The target was ribosome-binding factor A from Betaproteobacteria, with the sequence: MANFPRSRRIADQIQRDLSDILRRDFRDPRLGMVTITDVDVSRDFSHATIYISSLQGNEVLAASVTALSEGAGYLRSLLGKRLSLRVLPQLHFVADTTLDRAISLSSLIDQAIADDSKHPKD

The starting design was a helical minibinder of 89 residues: SRKEMKKYLERAYELAEELLERVKDEIIKEALRVLMRLFRMFFGGKGVTFEELKFFHDKFKEGLLKMGEEKELLEKFFNELSKFLKEAQ

Structure prediction before any mutation:
């Protein structure tokens, strides 16, 4: 069995536990219906970026990210109670715009290639 | 199998981290980050379809390899992602 890096294992655990916390224990009227789509934990385990989406649209998503960001310290403490981690990462909540970024990057890649083709190499 | 998919994803992640340390072009860096996010979202069942994943994989592979930076390492990276896609099909 191939081993994931330790940061990947912790990221998966954080995603699972934080999803439960947001569903059951976090009460903020600004928080809409959100999904954690991914968690990235830095290699030194000091930071975790939490990617958030919402089916209720961009206004709800932005308000939800604001609420989660303001509650990040509290959410970190709740996460610590669930996880037997020796080091707890700081939580950074961001809106997941991954598909929109993928579309934009497709255009940027096309432009970069088109610019290079105007200067063919020998 | 899901075990094989996880293996290929882990290998791709390690190659992506090495690429992010070596590549200087910011478009390539962001493309690697976004692509890895898409694969993880698909693997976790988080709203990315196989068609979307394959489309961006193929588009980014063709484009990034043409841009020429770290081509050998990029080929290894995309080979692992191609194996993931084959298992997922």

The site combined a largely nonpolar face of a target helix, from T98 to I113, with neighbouring strands bearing T37, Y51 and the acidic D38 and D40. Binder residues V34, L38, F56 and F60 lay against the helix, while binder R37 and R40 formed salt bridges to the strand acids.

All structures and binding effects were predicted computationally, and none was measured experimentally. Each candidate introduced replacements into the best design so far, and these were carried forward only where stated.

## Candidate 1: K6V/L38T

K6V/L38T was predicted to render the binder far less potent at binding than the starting design. No reliable pose emerged. Binder L38 had rested against target T98 and L99, whereas binder K6 had no stable contact. A small polar threonine may have suited that nonpolar patch poorly, although the replacements were not tested separately.

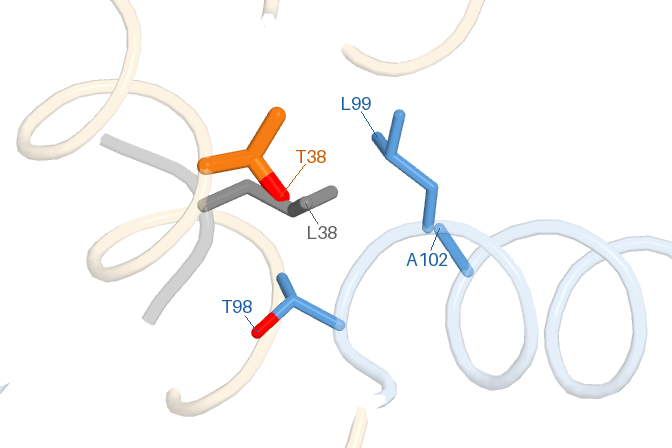
L38T is shown with target T98, L99 and A102, with the old side chain gray, the new one orange and target residues blue. Only one of the repeated predictions is pictured each time, with dashes for its possible hydrogen bonds; a bond that most other predictions lack is treated as absent in the text.

## Candidate 2: R40K/F60L

For the R40K/F60L variant, predicted affinity fell relative to the starting design. Binder F60 had spanned target A102, L105, S106 and I109, but the smaller leucine reached only L105. Lysine at binder position 40 kept the salt bridge to target D38 and lost that to D40. Either loss could have contributed.

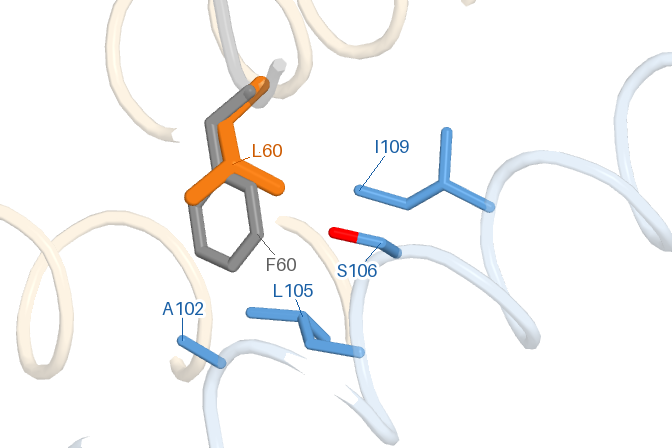
F60L is shown with target A102, L105, S106 and I109.

## Candidate 3: K7E/K46M

Benchmarked against the starting design, K7E/K46M ranked about equally for predicted binding. Binder position 7 made no lasting contact with either charge. Methionine at position 46 only grazed target T37, against which the lysine had packed, suggesting that this lysine contributed little.

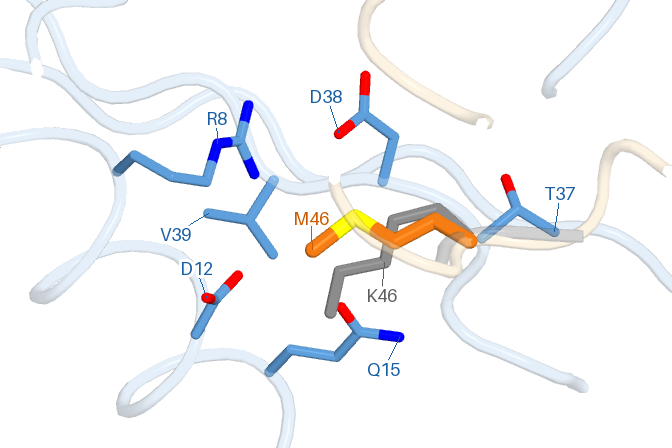
K46M is shown with target R8, D12, Q15, T37, D38 and V39, the old binder superimposed on the new pose.

## Candidate 4: E14D/E30D

Our model estimated that E14D/E30D left binding essentially unchanged. Although shorter than glutamate, aspartate at binder position 30 preserved both the salt bridge to target R101 and the contact with L105. Binder position 14 had no stable partner before or after.

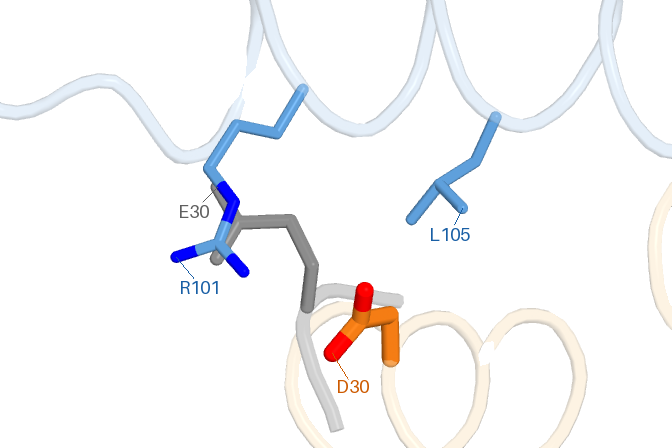
E30D is shown with target R101 and L105.

## Candidate 5: E17R/R37D

E17R/R37D was predicted to make the binder less potent at binding the target. Binder R37 had lain against target D38, Y51 and T98, pairing its charge with D38. Aspartate gave up these contacts for a salt bridge to target R101, probably a poor exchange so near an acidic strand. Binder position 17 remained unengaged.

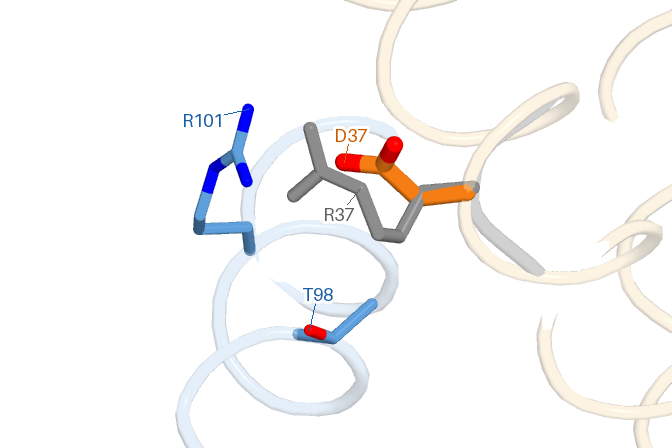
R37D is shown with target T98 and R101, the old binder superimposed on the new pose.

## Candidate 6: L35I/M41K

For L35I/M41K, computed affinity rose above that of the starting design. Binder M41 had touched target T37 and T98; lysine instead formed a salt bridge with D96 in a target loop. Binder Y13, E21 and E30 also gained packing against target R8, R43 and R101, respectively. The new charge pair was a plausible cause, since binder position 35 had no steady contact, though an indirect effect of isoleucine remained possible. Both replacements were carried forward.

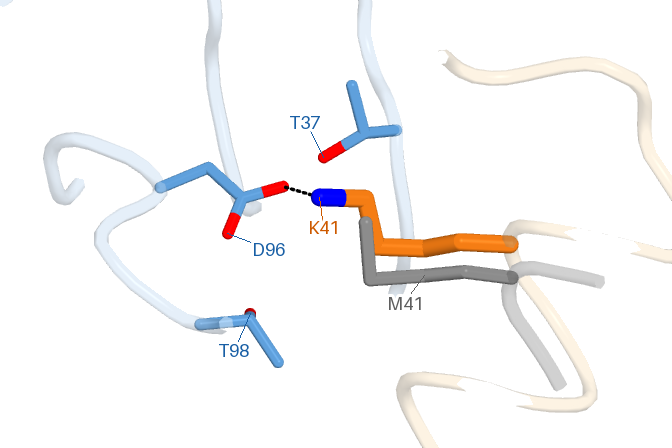
M41K is shown with target T37, D96 and T98.

## Candidate 7: K46S/K59Q

Benchmarked against the best design so far, K46S/K59Q ranked higher for predicted binding. Serine maintained the contact with target T37. Binder K59 had met target S106 and paired with D110, whereas glutamine merely brushed S106. The contacts therefore did not explain the improvement. Both replacements were retained.

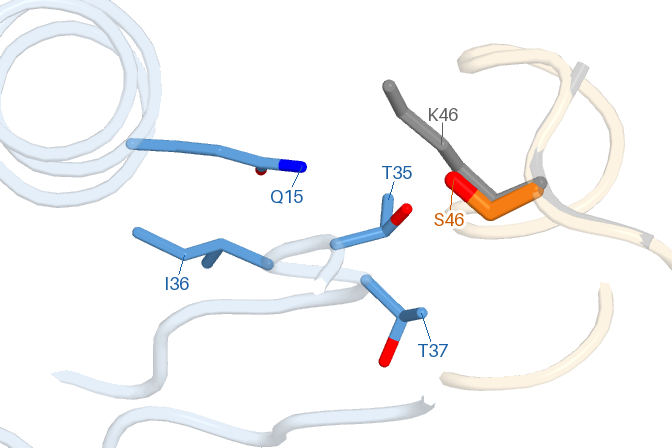
K46S is shown with target Q15, T35, I36 and T37.

## Candidate 8: K41L/F56M

Our model estimated that K41L/F56M greatly diminished binding. Leucine at binder position 41 lay against target T37 and T98 but could not replace the salt bridge to D96. Methionine at position 56 kept the phenylalanine's contacts with target A102 and I103 but lost L99. The bridge from binder E21 to target R43 also disappeared, so the decline may have had several sources.

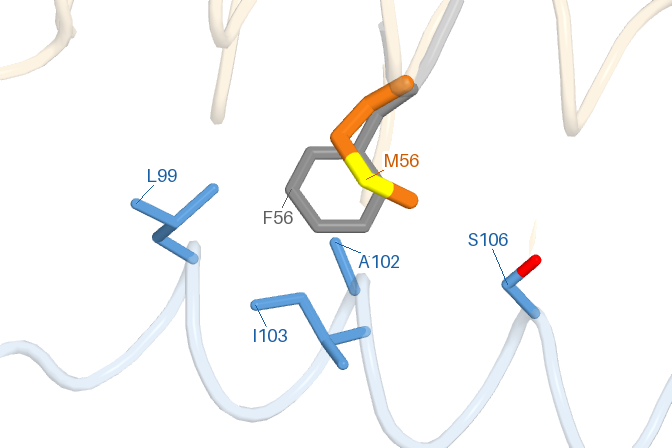
F56M is shown with target L99, A102, I103 and S106, the old binder superimposed on the new pose.

## Candidate 9: E14Q/E17Q

E14Q/E17Q was predicted to leave the binder less potent than the best design so far. Binder E14 had only skimmed target F4 and P5, and binder E17 target R43; the glutamines remained similarly peripheral. Weaker attraction to the positive R43 was conceivable, but the contacts offered no clear explanation.

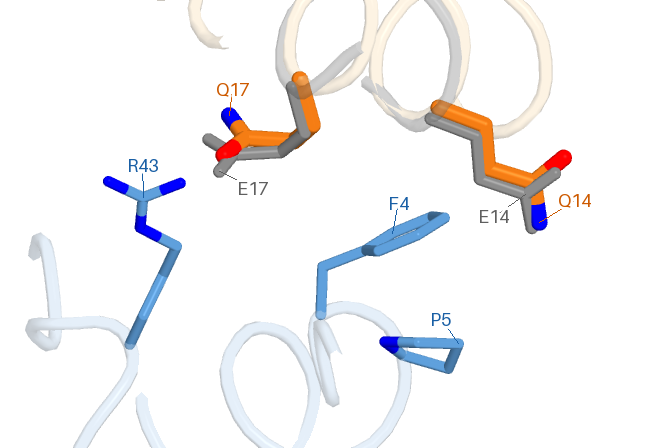
E14Q/E17Q is shown with target F4, P5 and R43.

## Candidate 10: R37V/L38V

For the R37V/L38V variant, modelled affinity fell sharply. In the best design so far, binder R37 formed salt bridges to target D38 and D40 and a hydrogen bond to Y51, while lying against T98. Valine kept only the T98 contact. At binder position 38, valine scarcely reached target T98, L99 and A102. Both side chains appeared too short, and the charge facing the acidic strand was reduced.

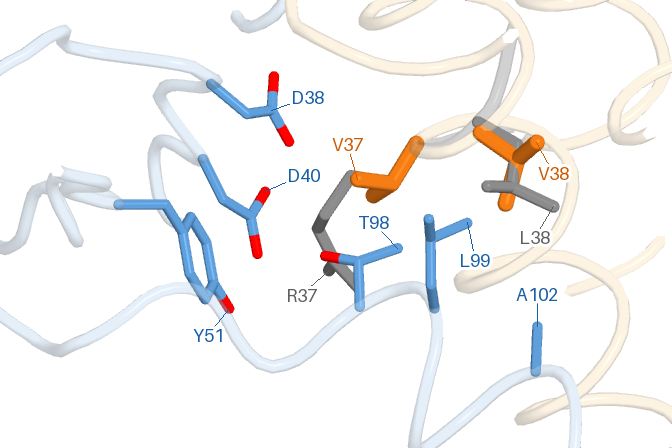
R37V/L38V is shown with target D38, D40, Y51, T98, L99 and A102.

## Candidate 11: E14Q/R37Q

Compared with the best design so far, E14Q/R37Q ranked far lower for predicted binding. Binder Q37 preserved the arginine's packing partners and hydrogen-bonded to target D38, T98 and R101, while binder Q14 bonded to the backbone of target N3. However, the salt bridges from position 37 were gone, and binder L38 lost target L99. Neutral hydrogen bonds seemed a poor substitute for charge pairing, although E14Q may have shared responsibility.

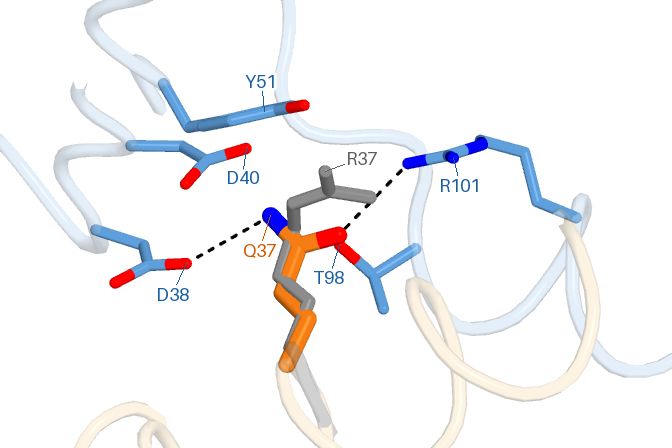
R37Q is shown with target D38, D40, Y51, T98 and R101.

## Candidate 12: K41H/K66F

Our model estimated that K41H/K66F weakened binding severely. Histidine, shorter than lysine and mostly neutral, contacted target T37 and T98 without bridging to D96. Phenylalanine at binder position 66 met target I113, as lysine had. The lost salt bridge recalled K41L, but a cost from K66F could not be excluded.

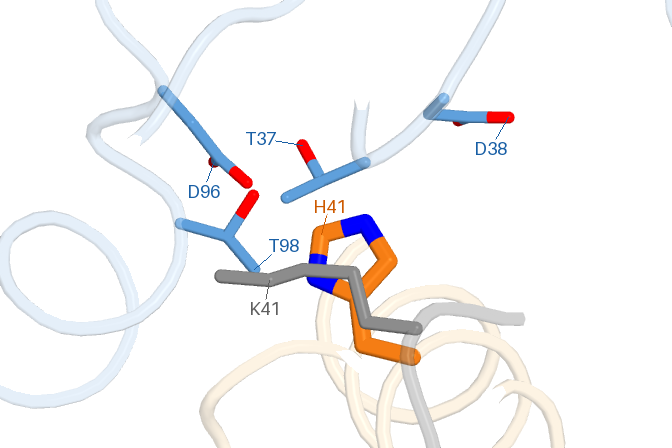
K41H is shown with target T37, D38, D96 and T98.

## Candidate 13: Y13F/L38I

Y13F/L38I was predicted to lower the binder's potency. Without its hydroxyl, the ring at binder position 13 stayed on target R8 and exchanged F4 for P5. Isoleucine retained the leucine's contacts with target T98 and L99, but binder E52 and F60 lost target L99 and I109, respectively. These conservative replacements may thus have disturbed the fit along the target helix.

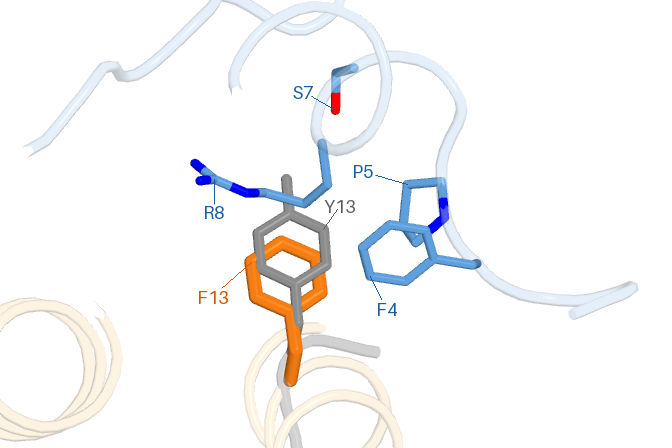
Y13F is shown with target F4, P5, S7 and R8.

## Candidate 14: R37F/F56M

For R37F/F56M, predicted affinity dropped steeply. The binder could not be placed with confidence, so its new contacts were unknown. Phenylalanine could supply neither the arginine's salt bridges to target D38 and D40 nor its hydrogen bond to Y51, and F56M simultaneously removed a ring from against the target helix.

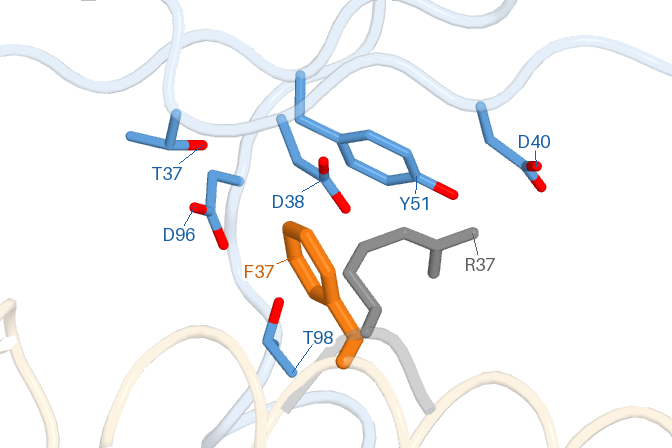
R37F is shown with target T37, D38, D40, Y51, D96 and T98.

## Candidate 15: K41M/H57Y

Against the best design so far, K41M/H57Y ranked lower for computed binding. The restored methionine touched target T37, D96 and T98 but formed no salt bridge, and binder position 57 had no persistent contact in either form. This supported the inference that position 41 needed charge as well as length.

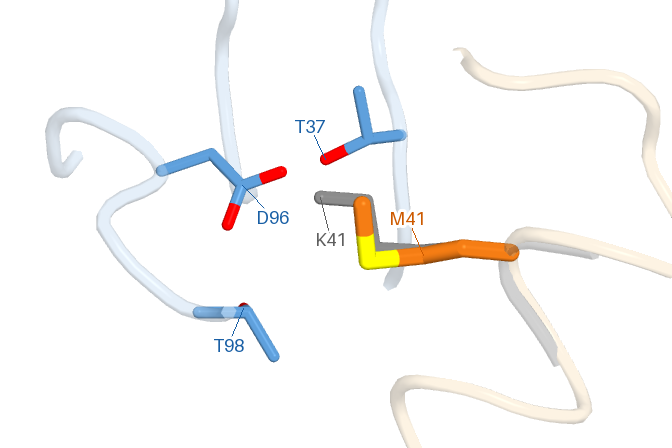
K41M is shown with target T37, D96 and T98.

## Candidate 16: G44K/S46A

Our model estimated that G44K/S46A boosted binding. Where glycine had made no stable contact, binder K44 formed a salt bridge to target D38 and lay against Q15, hydrogen-bonding to it. These gains apparently outweighed its proximity to the like-charged target R8. Alanine at binder position 46 kept the serine's contact with target T37, and its own contribution was not isolated. Both replacements were carried forward.

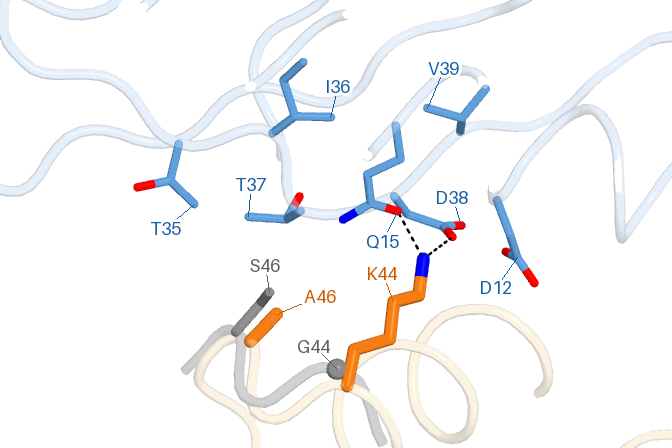
G44K/S46A is shown with target D12, Q15, T35, I36, T37, D38 and V39.

## Candidate 17: R37L/F56M

R37L/F56M was predicted to render the binder far less potent than the best design so far. Leucine retained only target T98, losing the arginine's network with D38, D40 and Y51. Binder position 56 moved from target A102 and I103 to L99 and A102. The pose also shifted, separating binder E10 and Y13 from target F4 and R8, as though an anchor had been released.

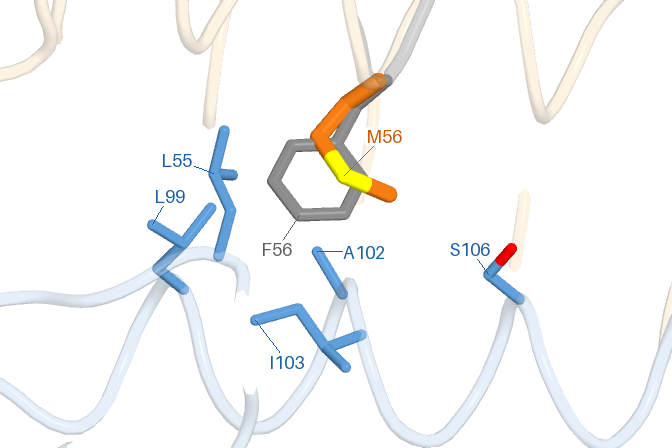
F56M is shown with target L55, L99, A102, I103 and S106, the old binder superimposed on the new pose.

## Candidate 18: E14P/E17H

For E14P/E17H, predicted affinity stayed about level. Proline removed a marginal contact with target F4, and histidine replaced the salt bridge from binder E17 to target R43 with simple packing. This edge of the interface seemed tolerant, even though proline generally destabilises helices. Neither replacement was kept.

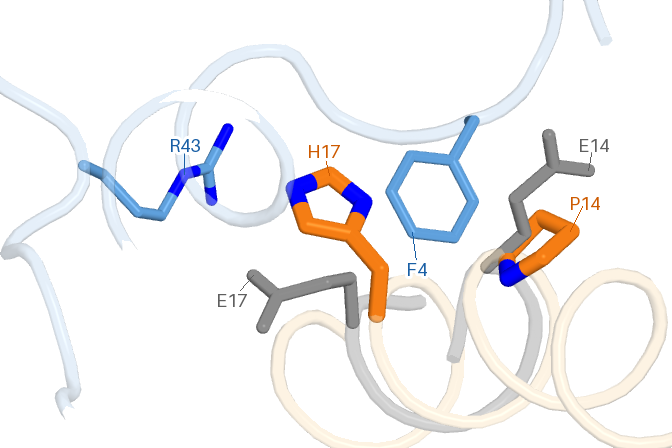
E14P/E17H is shown with target F4 and R43.

## Candidate 19: K41G/E52S

Benchmarked against the best design so far, K41G/E52S ranked lower for predicted binding. Glycine abolished the interaction with target D96, and serine barely reached target L99, on which binder E52 had rested. Binder M67 also lost target I109. The result again fitted a role for binder K41, without separating it from the lost packing.

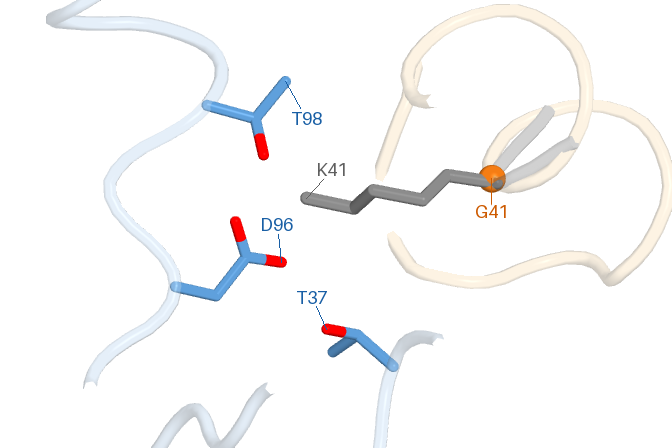
K41G is shown with target T37, D96 and T98.

## The final design and the target's preferences

The best design overall was candidate 16: SRKEMKKYLERAYELAEELLERVKDEIIKEALRVIMRLFRKFFKGAGVTFEELKFFHDQFKEGLLKMGEEKELLEKFFNELSKFLKEAQ

It differed from the start by L35I/M41K/G44K/K46A/K59Q, ranked far higher for predicted binding, and had a confidently modelled interface.

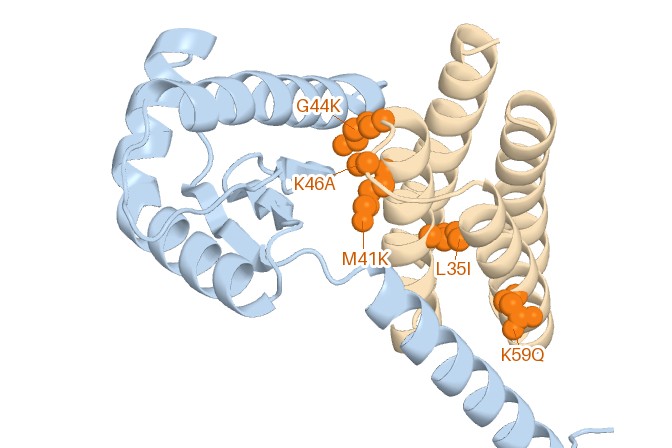
The final complex is shown with the target pale blue, the binder pale orange and side chains that differ from the start as orange spheres.

The predictions favoured long, positively charged side chains along the binder's second helix, facing the target's aspartates. Binder R37 engaged target D38, D40 and Y51, binder R40 shared those acids, binder K41 paired with target D96, and binder K44 reached target D38 and Q15. Every candidate that replaced R37 or K41 fared worse, although each also carried another replacement.

Along the target helix, the predictions favoured retaining substantial nonpolar side chains: binder L38 against target T98 and L99, binder F56 against target A102 and I103, and binder F60 against target A102, L105 and I109. Either acid at binder position 30 served target R101, and a small residue at binder position 46 sufficed beside target T37. Positive charge was not needed everywhere, since binder lysines 46 and 59 were removed together with a predicted gain. The changes to avoid, on this paired and computed evidence, were neutralising binder position 37 or 41, reversing the charge at 37, exchanging arginine for lysine at 40, placing a β-branched residue at 38, and giving up the aromatic rings at 56 and 60.